# Side-chain replacements in a nanobody designed against HALO4296

The target was the UPF0225 protein HALO4296 from Gammaproteobacteria.

Target sequence: MTPTTDLSCPCGSHLTLEQCCGRYHQGELAPTPEALMRSRYAAFVLGLTDYLLATWHPSTRPGELTPDPEAEWKSLSIVAAEPPREDTGYVHFKACFYERGREQGGAKKRWHVLEEVSRFVKEQQRWWYIDGTPTLSRLKPGRNDPCLCGSGRKLKRCCGG

Starting nanobody, numbered sequentially along the chain: QVQLQESGGGLVQAGGSLRLSCAASGTTSIRIVMGWYRQAPGKERELVASILYGVMLNYADSVKGRFTISRDNAKNTVYLQMNSLKPEDTAVYYCAVGLTTNPGREEAYPYWGQGTQVTVSS

In silico complex, binder last:
């Protein structure tokens, strides 16, 4: 189980999970592509794979998803979330995560940034995730750099400790 | 630019195991959307297993519980461990890398390896 967020929503809204993405996880429909994308990111953090599949458009939905337990998502930044054109919307985001590499016995964290422009469609009054164009880049943050989780603490005293 | 090289195929008796490897070169980005496909003689190519974002795994129903996709980040290599092999698993196995998050659609994979033969004898 990933570290507790003190009930704060993982999407970075500064609301509690219950007041933010947790509403959508419990069945409320996300009103915009950005809200849906944030709720799906929170689902990735929390391992809610049924929610990810349920919000994925059937034409592009994978058969199942299994999270890699060696990976841990730490932050989300919305780069752009333009108003949708009729029933199509796009959200451009960056998300940072780390994984423990097997080559060092799992002791060293390898940081990555996932960047994606995600495509959404509205059908029958409901937004669906369709697909995206991801890129994945490796980061090598210094120990004294600000932590990639966005806490404002040095990496060595936060997610790097 | 992405280059893919499969290895690990061969002949094995039913009930046996093989481990396929897909070595990717170019960038660490290769692990975003990767899939293993197979094509038996006279049949259409089908998805076997895939990795989304390098961290979310997906399997075809016909191989669940028998096949495991995994990776070695240090070698930028993705593996397919195939256990409890059946004659029906006989096929050429292909590694593919995709540019979109649509892991179940072959059209989403512009980069393919040359394939490695797996033959399972009864």
């Amino acid at each position: 189980m990933t570290p507790t967020t003190d009930l704060s929503c993982p999407c970075g809204s500064h609301l509690t999970l219950e007041q933010c993405c947790g509403r959508y996880h419990q069945g409320e429909l996300a009103p915009t592509p950005e809200a849906l994308m944030r709720s799906r990111y929170a689902a990735f953090v929390l391992g809610l794979t049924d929610y990810l599949l349920a919000t994925w458009h059937p034409s592009t939905r994978p058969g199942e998803l299994t999270p890699d337990p060696e990976a841990e998502w730490k932050s989300l930044s919305i780069v752009a979330a333009e108003p949708p054109r009729e029933d199509t919307g796009y959200v451009h985001f960056k998300a940072c995560f780390y994984e423990r590499g097997r080559e060092q016995g799992g002791a060293k964290k390898r940081w990555h940034v996932l960047e994606e422009v995600s495509r959404f469609v509205k059908e029958q009054q409901r937004w669906w995730y369709i697909d995206g164009t991801p890129t994945l880049s490796r980061l090598k943050p210094g120990r004294n750099d600000p932590c990639l989780c966005g806490s404002g603490r040095k990496l060595k005293r936060c997610c790097g400790g | 630019q992405v280059q893919l090289q499969e290895s690990g195929g061969g002949l094995v008796q039913a009930g046996g195991s093989l481990r396929l490897s897909c070595a990717a070169s170019g960038t660490t980005s290769i692990r975003i959307v990767m899939g293993w496909y197979r094509q038996a003689p006279g049949k259409e190519r089908e998805l076997v297993a895939s990795i989304l974002y390098g961290v979310m795994l997906n399997y075809a129903d016909s191989v669940k519980g028998r096949f495991t996709i995994s990776r070695d980040n240090a070698k930028n290599t993705v593996y397919l461990q195939m256990n409890s092999l059946k004659p029906e698993d006989t096929a050429v196995y292909y590694c593919a890398v995709g540019l979109t998050t649509n892991p179940g659609r072959e059209e989403a994979y512009p980069y393919w390896g040359q394939g490695t033969q797996v033959t399972v004898s009864s």

Every structure and effect described here came from a prediction model, and no binding was measured.

The first variant, Leu57→Ser in the nanobody's CDR2, ranked better than the starting design. Leu57 had touched the target through a backbone-to-backbone hydrogen bond with Thr66, in a loop. Serine kept that bond and added another to the same residue's backbone, suggesting that a small polar group suited this spot better than a greasy one. This variant became the parent sequence.

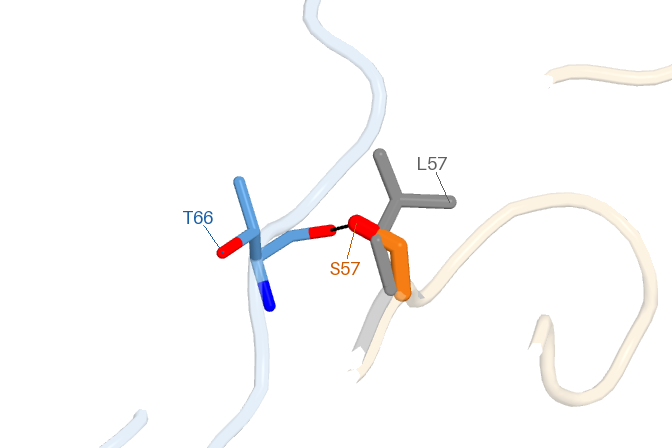
Leu57→Ser beside target Thr66, with the old side chain in gray, the new one in orange and target residues in blue. Dashes in these pictures mark polar contacts in a single prediction; the description keeps to bonds found in a majority of the models.

Tyr53→Phe, also in CDR2, ranked worse and was dropped. The tyrosine had lain against the target's Phe44, Trp73, Leu114, Glu116 and Pro134 and hydrogen-bonded to Glu116. Phenylalanine lost that bond and, of those neighbors, kept only Phe44 and Leu114, meeting Trp56 and Tyr129 instead. The hydroxyl probably helped hold the ring in place.

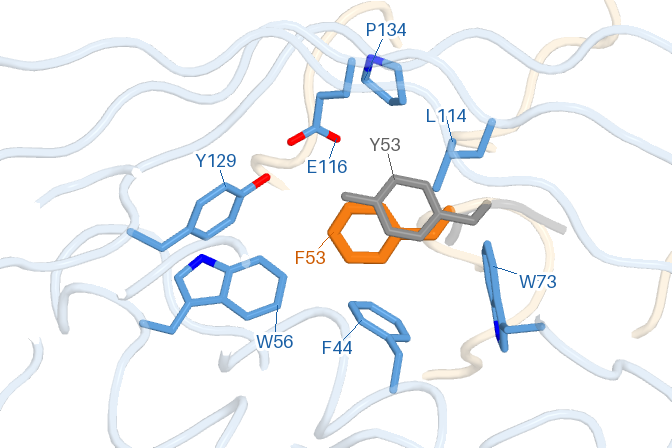
Tyr53→Phe among target Phe44, Trp56, Trp73, Leu114, Glu116, Tyr129 and Pro134.

With Tyr53→Phe + Asn102→Ile, predicted affinity was far lower than the parent's. Phe53 made the same contacts as before, while Ile102 in CDR3 kept asparagine's contact with target Thr60 and also pressed against Asp131. The pair fared worse than Phe53 alone, so isoleucine seemed to carry its own cost, perhaps from putting hydrocarbon beside a charged group.

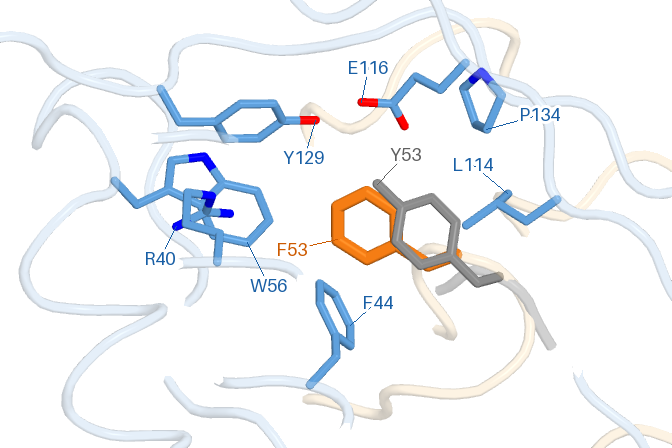
Tyr53→Phe with target Arg40, Phe44, Trp56, Leu114, Glu116, Tyr129 and Pro134.

Tyr53→His + Gly54→Asp ranked far worse, and the model could not place the nanobody with confidence. Histidine offered a smaller ring with less reach toward target Glu116, and aspartate put a negative charge where glycine had grazed target Glu99. Either change could have been responsible, and neither was kept.

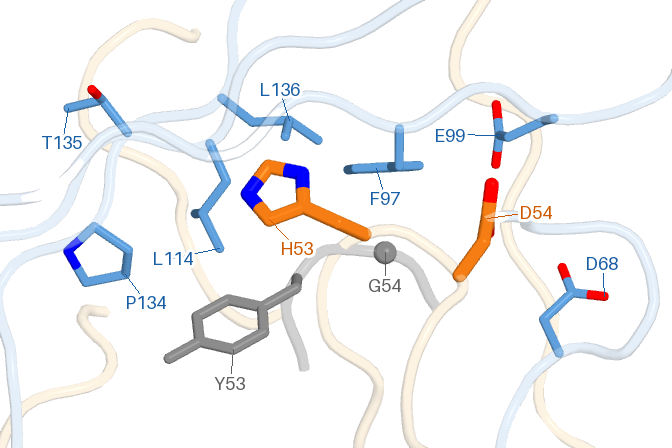
Tyr53→His + Gly54→Asp laid onto the parent's pose, with target Asp68, Phe97, Glu99, Leu114 and Pro134 to Leu136.

Leu99→Phe in CDR3 left the ranking essentially unchanged. Both side chains only skimmed the target's Gly132, Thr133 and Pro134, so the larger ring apparently found nothing more to grip. The parent sequence kept its leucine.

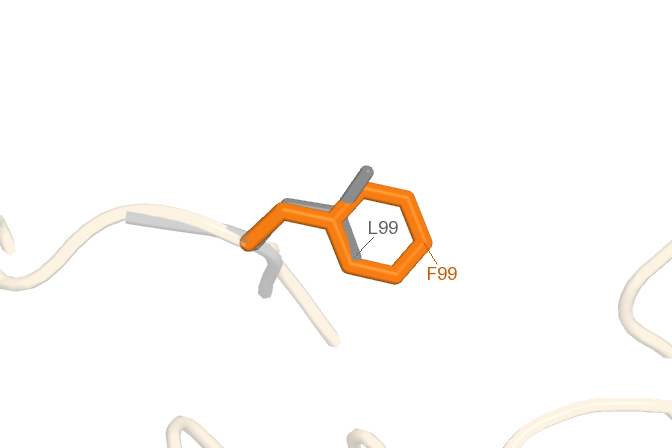
Leu99→Phe, with no target residue close enough to be drawn.

Ser57→Ile ranked lower. The backbone pairing with target Thr66 survived, but serine's additional bond disappeared, and the nanobody's Tyr53 switched its hydrogen bond from target Glu116 to Tyr129. Serine had now outranked both leucine and isoleucine here, consistent with a preference for a small polar residue, and it stayed.

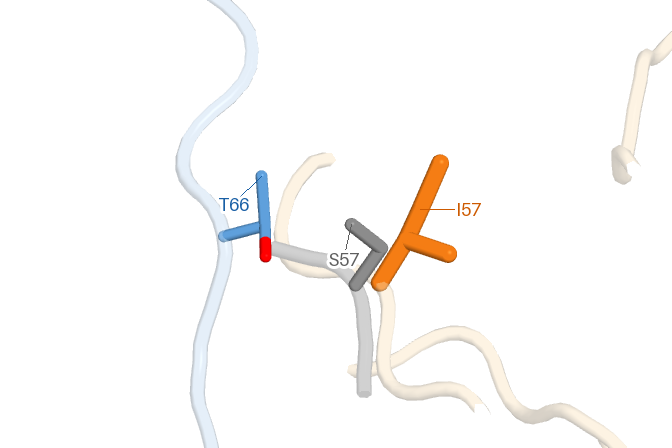
Ser57→Ile next to target Thr66.

For Thr101→Phe in CDR3, the ranking was far worse, with no reliable pose. Threonine had hydrogen-bonded to target Tyr129, bonded to the Gly132 backbone through both its main chain and its side chain, and rested on Pro134. A bulky ring with no hydroxyl could not reproduce that network and may not have fitted at all.

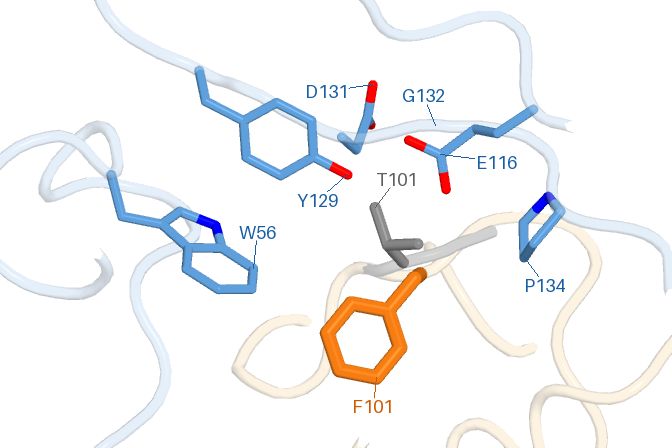
Thr101→Phe with target Trp56, Glu116, Tyr129, Asp131, Gly132 and Pro134.

The CDR2 pair Leu52→Phe + Asn58→His also ranked far lower. Position 52 moved from the target's Trp56 to its Leu65. Asn58 had touched target Pro62 and Glu64 and hydrogen-bonded to the backbone of Gly63 and Glu64, whereas histidine merely leaned on Gly63. The nanobody's Ser57 lost its extra bond too. Weaker bonding along this loop was a plausible cause, though the two replacements could not be judged separately.

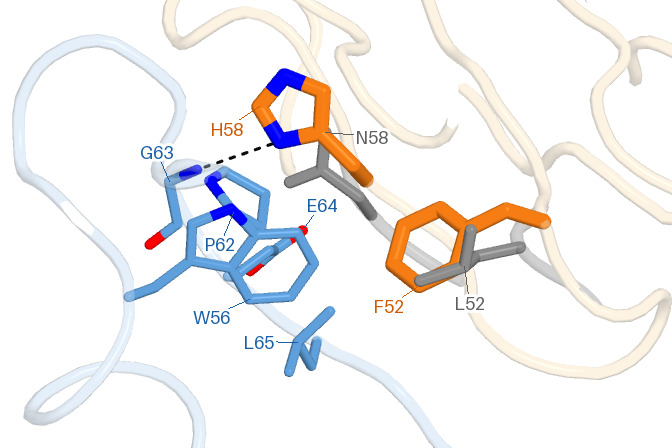
Leu52→Phe + Asn58→His with target Trp56 and Pro62 to Leu65.

Asn102→Ser gave a higher predicted affinity and was carried into the parent sequence. Serine touched target Thr60 just as asparagine had. The nanobody's Arg105 now reached Thr60 as well, while its Asn58 lost the bond to target Gly63. A smaller polar residue may have let CDR3 settle closer, although the contacts gave only a partial explanation.

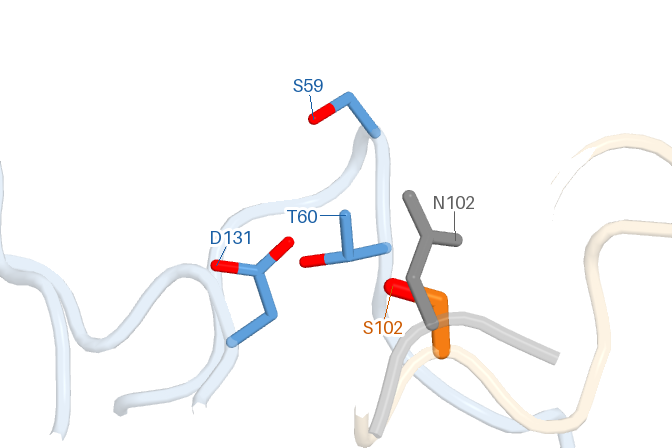
Asn102→Ser near target Ser59, Thr60 and Asp131.

Ile32→Pro + Val55→Ile ranked higher, and both replacements joined the parent sequence. In CDR1, proline kept the contact with target Pro134 but gave up Thr135 and Leu136, while the nanobody's Ile30 gained a contact with target Ser137. In CDR2, Ile55 retained valine's backbone bond to target Asp68 and its packing against Ala71 and Phe97, and also reached Trp73. Fuller packing of that hydrophobic patch or a stiffer CDR1 might have helped, but neither replacement was tried alone.

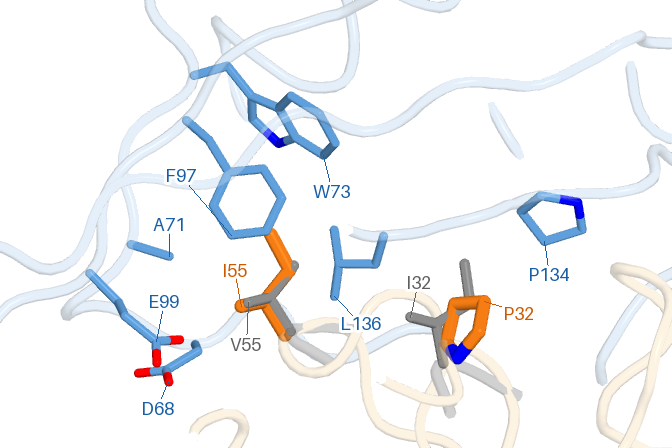
Ile32→Pro + Val55→Ile with target Asp68, Ala71, Trp73, Phe97, Glu99, Pro134 and Leu136.

Predicted affinity was lower with Gly54→Asn. Glycine had hardly touched the target, and asparagine now pressed on its Asp68. Some contacts were gained elsewhere, but the nanobody's Ile55 lost its backbone bond to Asp68 and its contact with Ala71, and Tyr53 parted from target Trp73. Glycine, which was retained, probably gave the loop the room or flexibility to seat both neighbors.

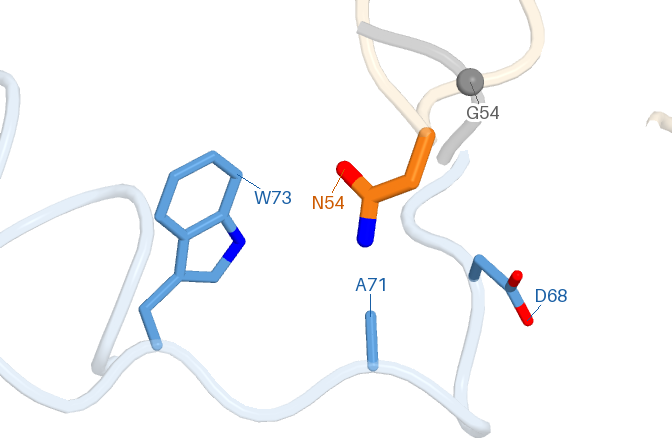
Gly54→Asn with target Asp68, Ala71 and Trp73.

Tyr53→Phe, made on the current parent sequence, ranked far worse. Without the bond to target Glu116, the ring left Phe44 and Trp73 and lay along Leu114, Pro134, Thr135 and Leu136. The nanobody's Ile30 also lost target Leu136 and Ser137. The ring had now strayed in different directions on different parents, supporting the idea that the hydroxyl anchored it.

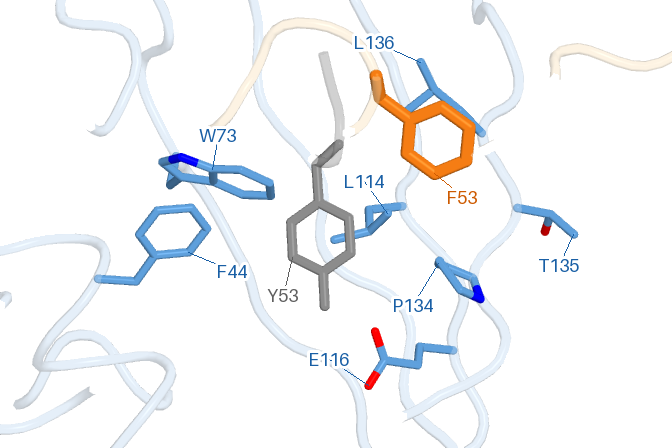
Tyr53→Phe with target Phe44, Trp73, Leu114, Glu116 and Pro134 to Leu136.

Met56→Asp in CDR2 had a much lower predicted affinity. Methionine had nestled against the target's Phe44, Leu65 and Pro67. Aspartate only brushed the area, and the neighboring Ile55 lost its backbone bond to target Asp68. A short, charged side chain was likely a poor match for a hydrophobic site with an acid at its edge.

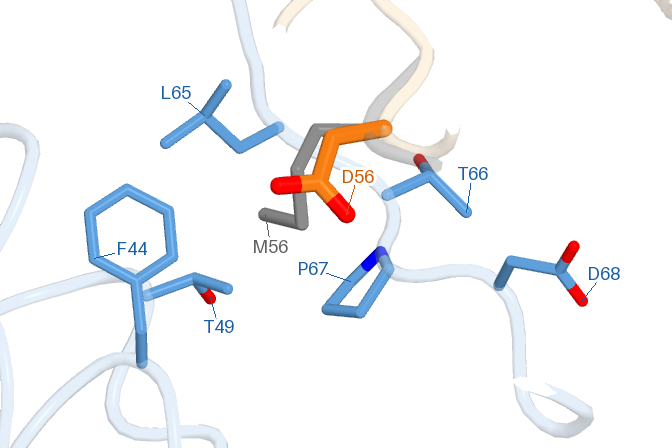
Met56→Asp with target Phe44, Thr49 and Leu65 to Asp68.

Gly54→Asn + Ser102→Ile ranked far below the parent sequence. Asn54 scarcely touched target Asp68, and the nanobody's Tyr53, Ile55 and Met56 lost their contacts with target Trp73, Ala71 and Pro67, respectively. Ile102 again lay against target Asp131 as well as Thr60. The drop exceeded that for Asn54 alone, a further sign that isoleucine was ill suited to this polar spot.

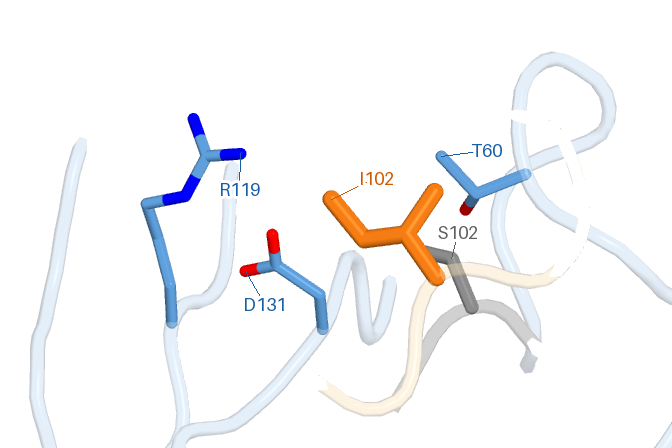
Ser102→Ile with target Thr60, Arg119 and Asp131.

With Leu99→Asp, the ranking was far lower. Aspartate, like leucine, made only glancing contact with target Gly132 to Pro134, yet the whole pose shifted. The nanobody's Tyr53 left target Phe44 and picked up Thr135 and Leu136, and its Ile30 lost Leu136 and Ser137. The effect was probably indirect, perhaps because a charge here disturbed the shape of CDR3.

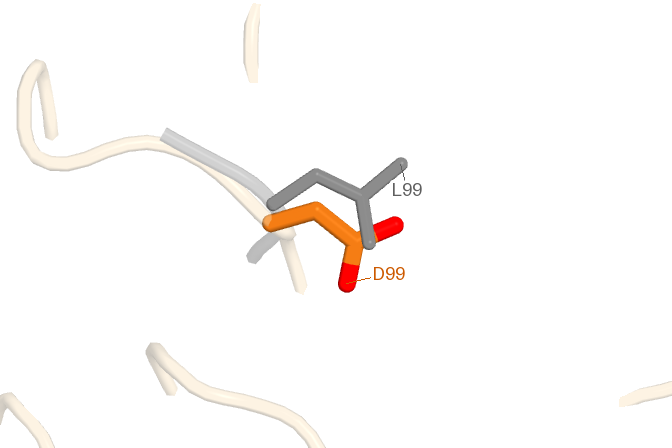
Leu99→Asp, with no target residue near enough to be shown.

Tyr53→Phe + Gly54→Asn ranked worse. Phe53 again lacked the bond to target Glu116 and slid toward Thr135 and Leu136, while Asn54 only grazed target Asp68 and Glu99. The loss was milder than for Phe53 alone on this parent, so the two penalties did not add. The nanobody's Asn58 regained contacts with target Pro62 and Gly63, which may have softened the drop.

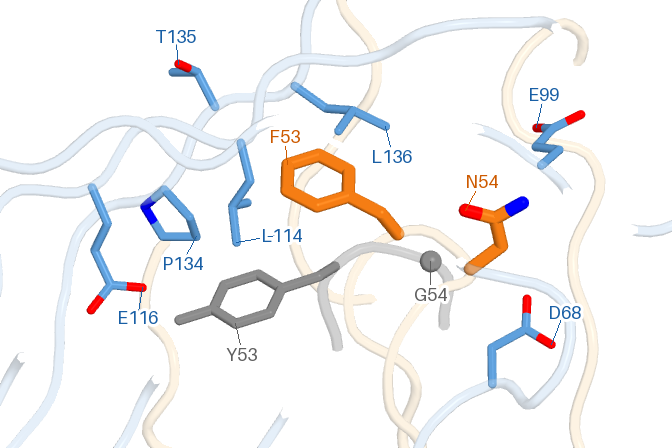
Tyr53→Phe + Gly54→Asn with target Asp68, Glu99, Leu114, Glu116 and Pro134 to Leu136.

Leu99→Tyr ranked far worse. Tyrosine made the same marginal contacts as leucine, so these did not explain the result. Elsewhere, the nanobody's Ile30, Tyr53 and Arg105 lost contacts with target Ser137, Trp73 and Ser59, respectively. Since phenylalanine had been tolerated, albeit on an earlier parent, polarity seemed a likelier problem at this position than size.

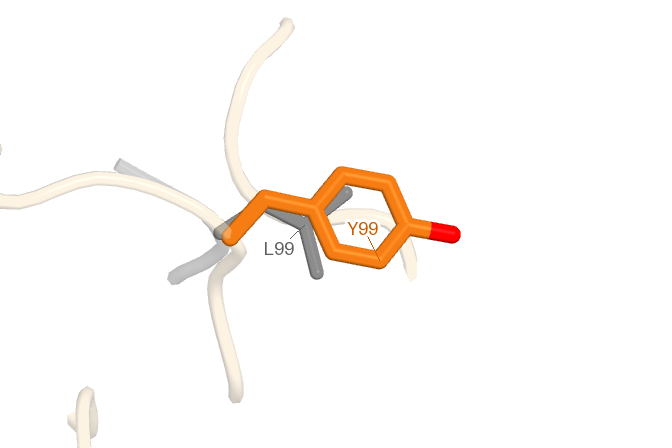
Leu99→Tyr, with no target residue within drawing range.

The best design overall carried Ile32→Pro + Val55→Ile + Leu57→Ser + Asn102→Ser. It ranked far better than the starting nanobody, and its interface was predicted with confidence.

Final sequence: QVQLQESGGGLVQAGGSLRLSCAASGTTSIRPVMGWYRQAPGKERELVASILYGIMSNYADSVKGRFTISRDNAKNTVYLQMNSLKPEDTAVYYCAVGLTTSPGREEAYPYWGQGTQVTVSS

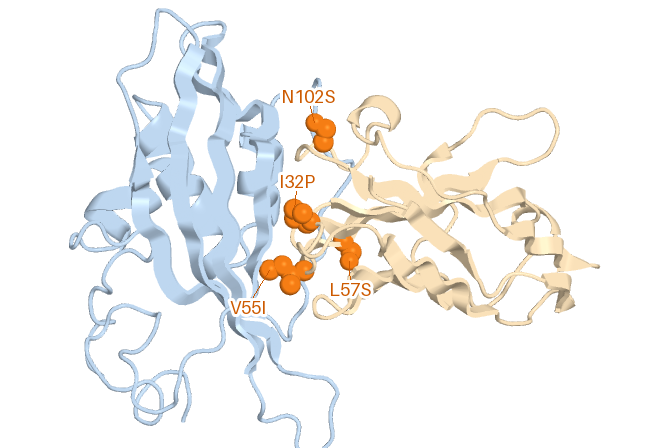
The final complex, with the target in pale blue, the nanobody in pale orange and the side chains that differ from the start as orange spheres.

Against this target, the predictions favored a CDR2 that combined hydrophobic packing with well-placed hydrogen bonds. That meant tyrosine at 53, packed among target Phe44, Trp73, Leu114 and Pro134 and bonded to Glu116, followed by glycine at 54. It also meant nonpolar side chains at 55 and 56, with isoleucine against target Ala71, Trp73 and Phe97 and methionine against Phe44, Leu65 and Pro67. Ile55, Ser57 and Asn58 bonded to the target's backbone at Asp68, Thr66 and Glu64. Serine was the preferred residue at 57, although its extra bond was absent from the final model.

In CDR3, the predictions favored threonine at 101 for its bonds to target Tyr129 and Gly132, a small polar residue at 102 beside target Thr60, and a nonpolar one at 99. In CDR1, Ile30 and Pro32 covered the target strand from Pro134 to Ser137. The changes to avoid were removing the hydroxyl at 53, adding a side chain at 54, a charge at 56, bulky hydrophobic residues at 57, 101 or 102, and polar groups at 99, even though that position lay only on the fringe of the interface.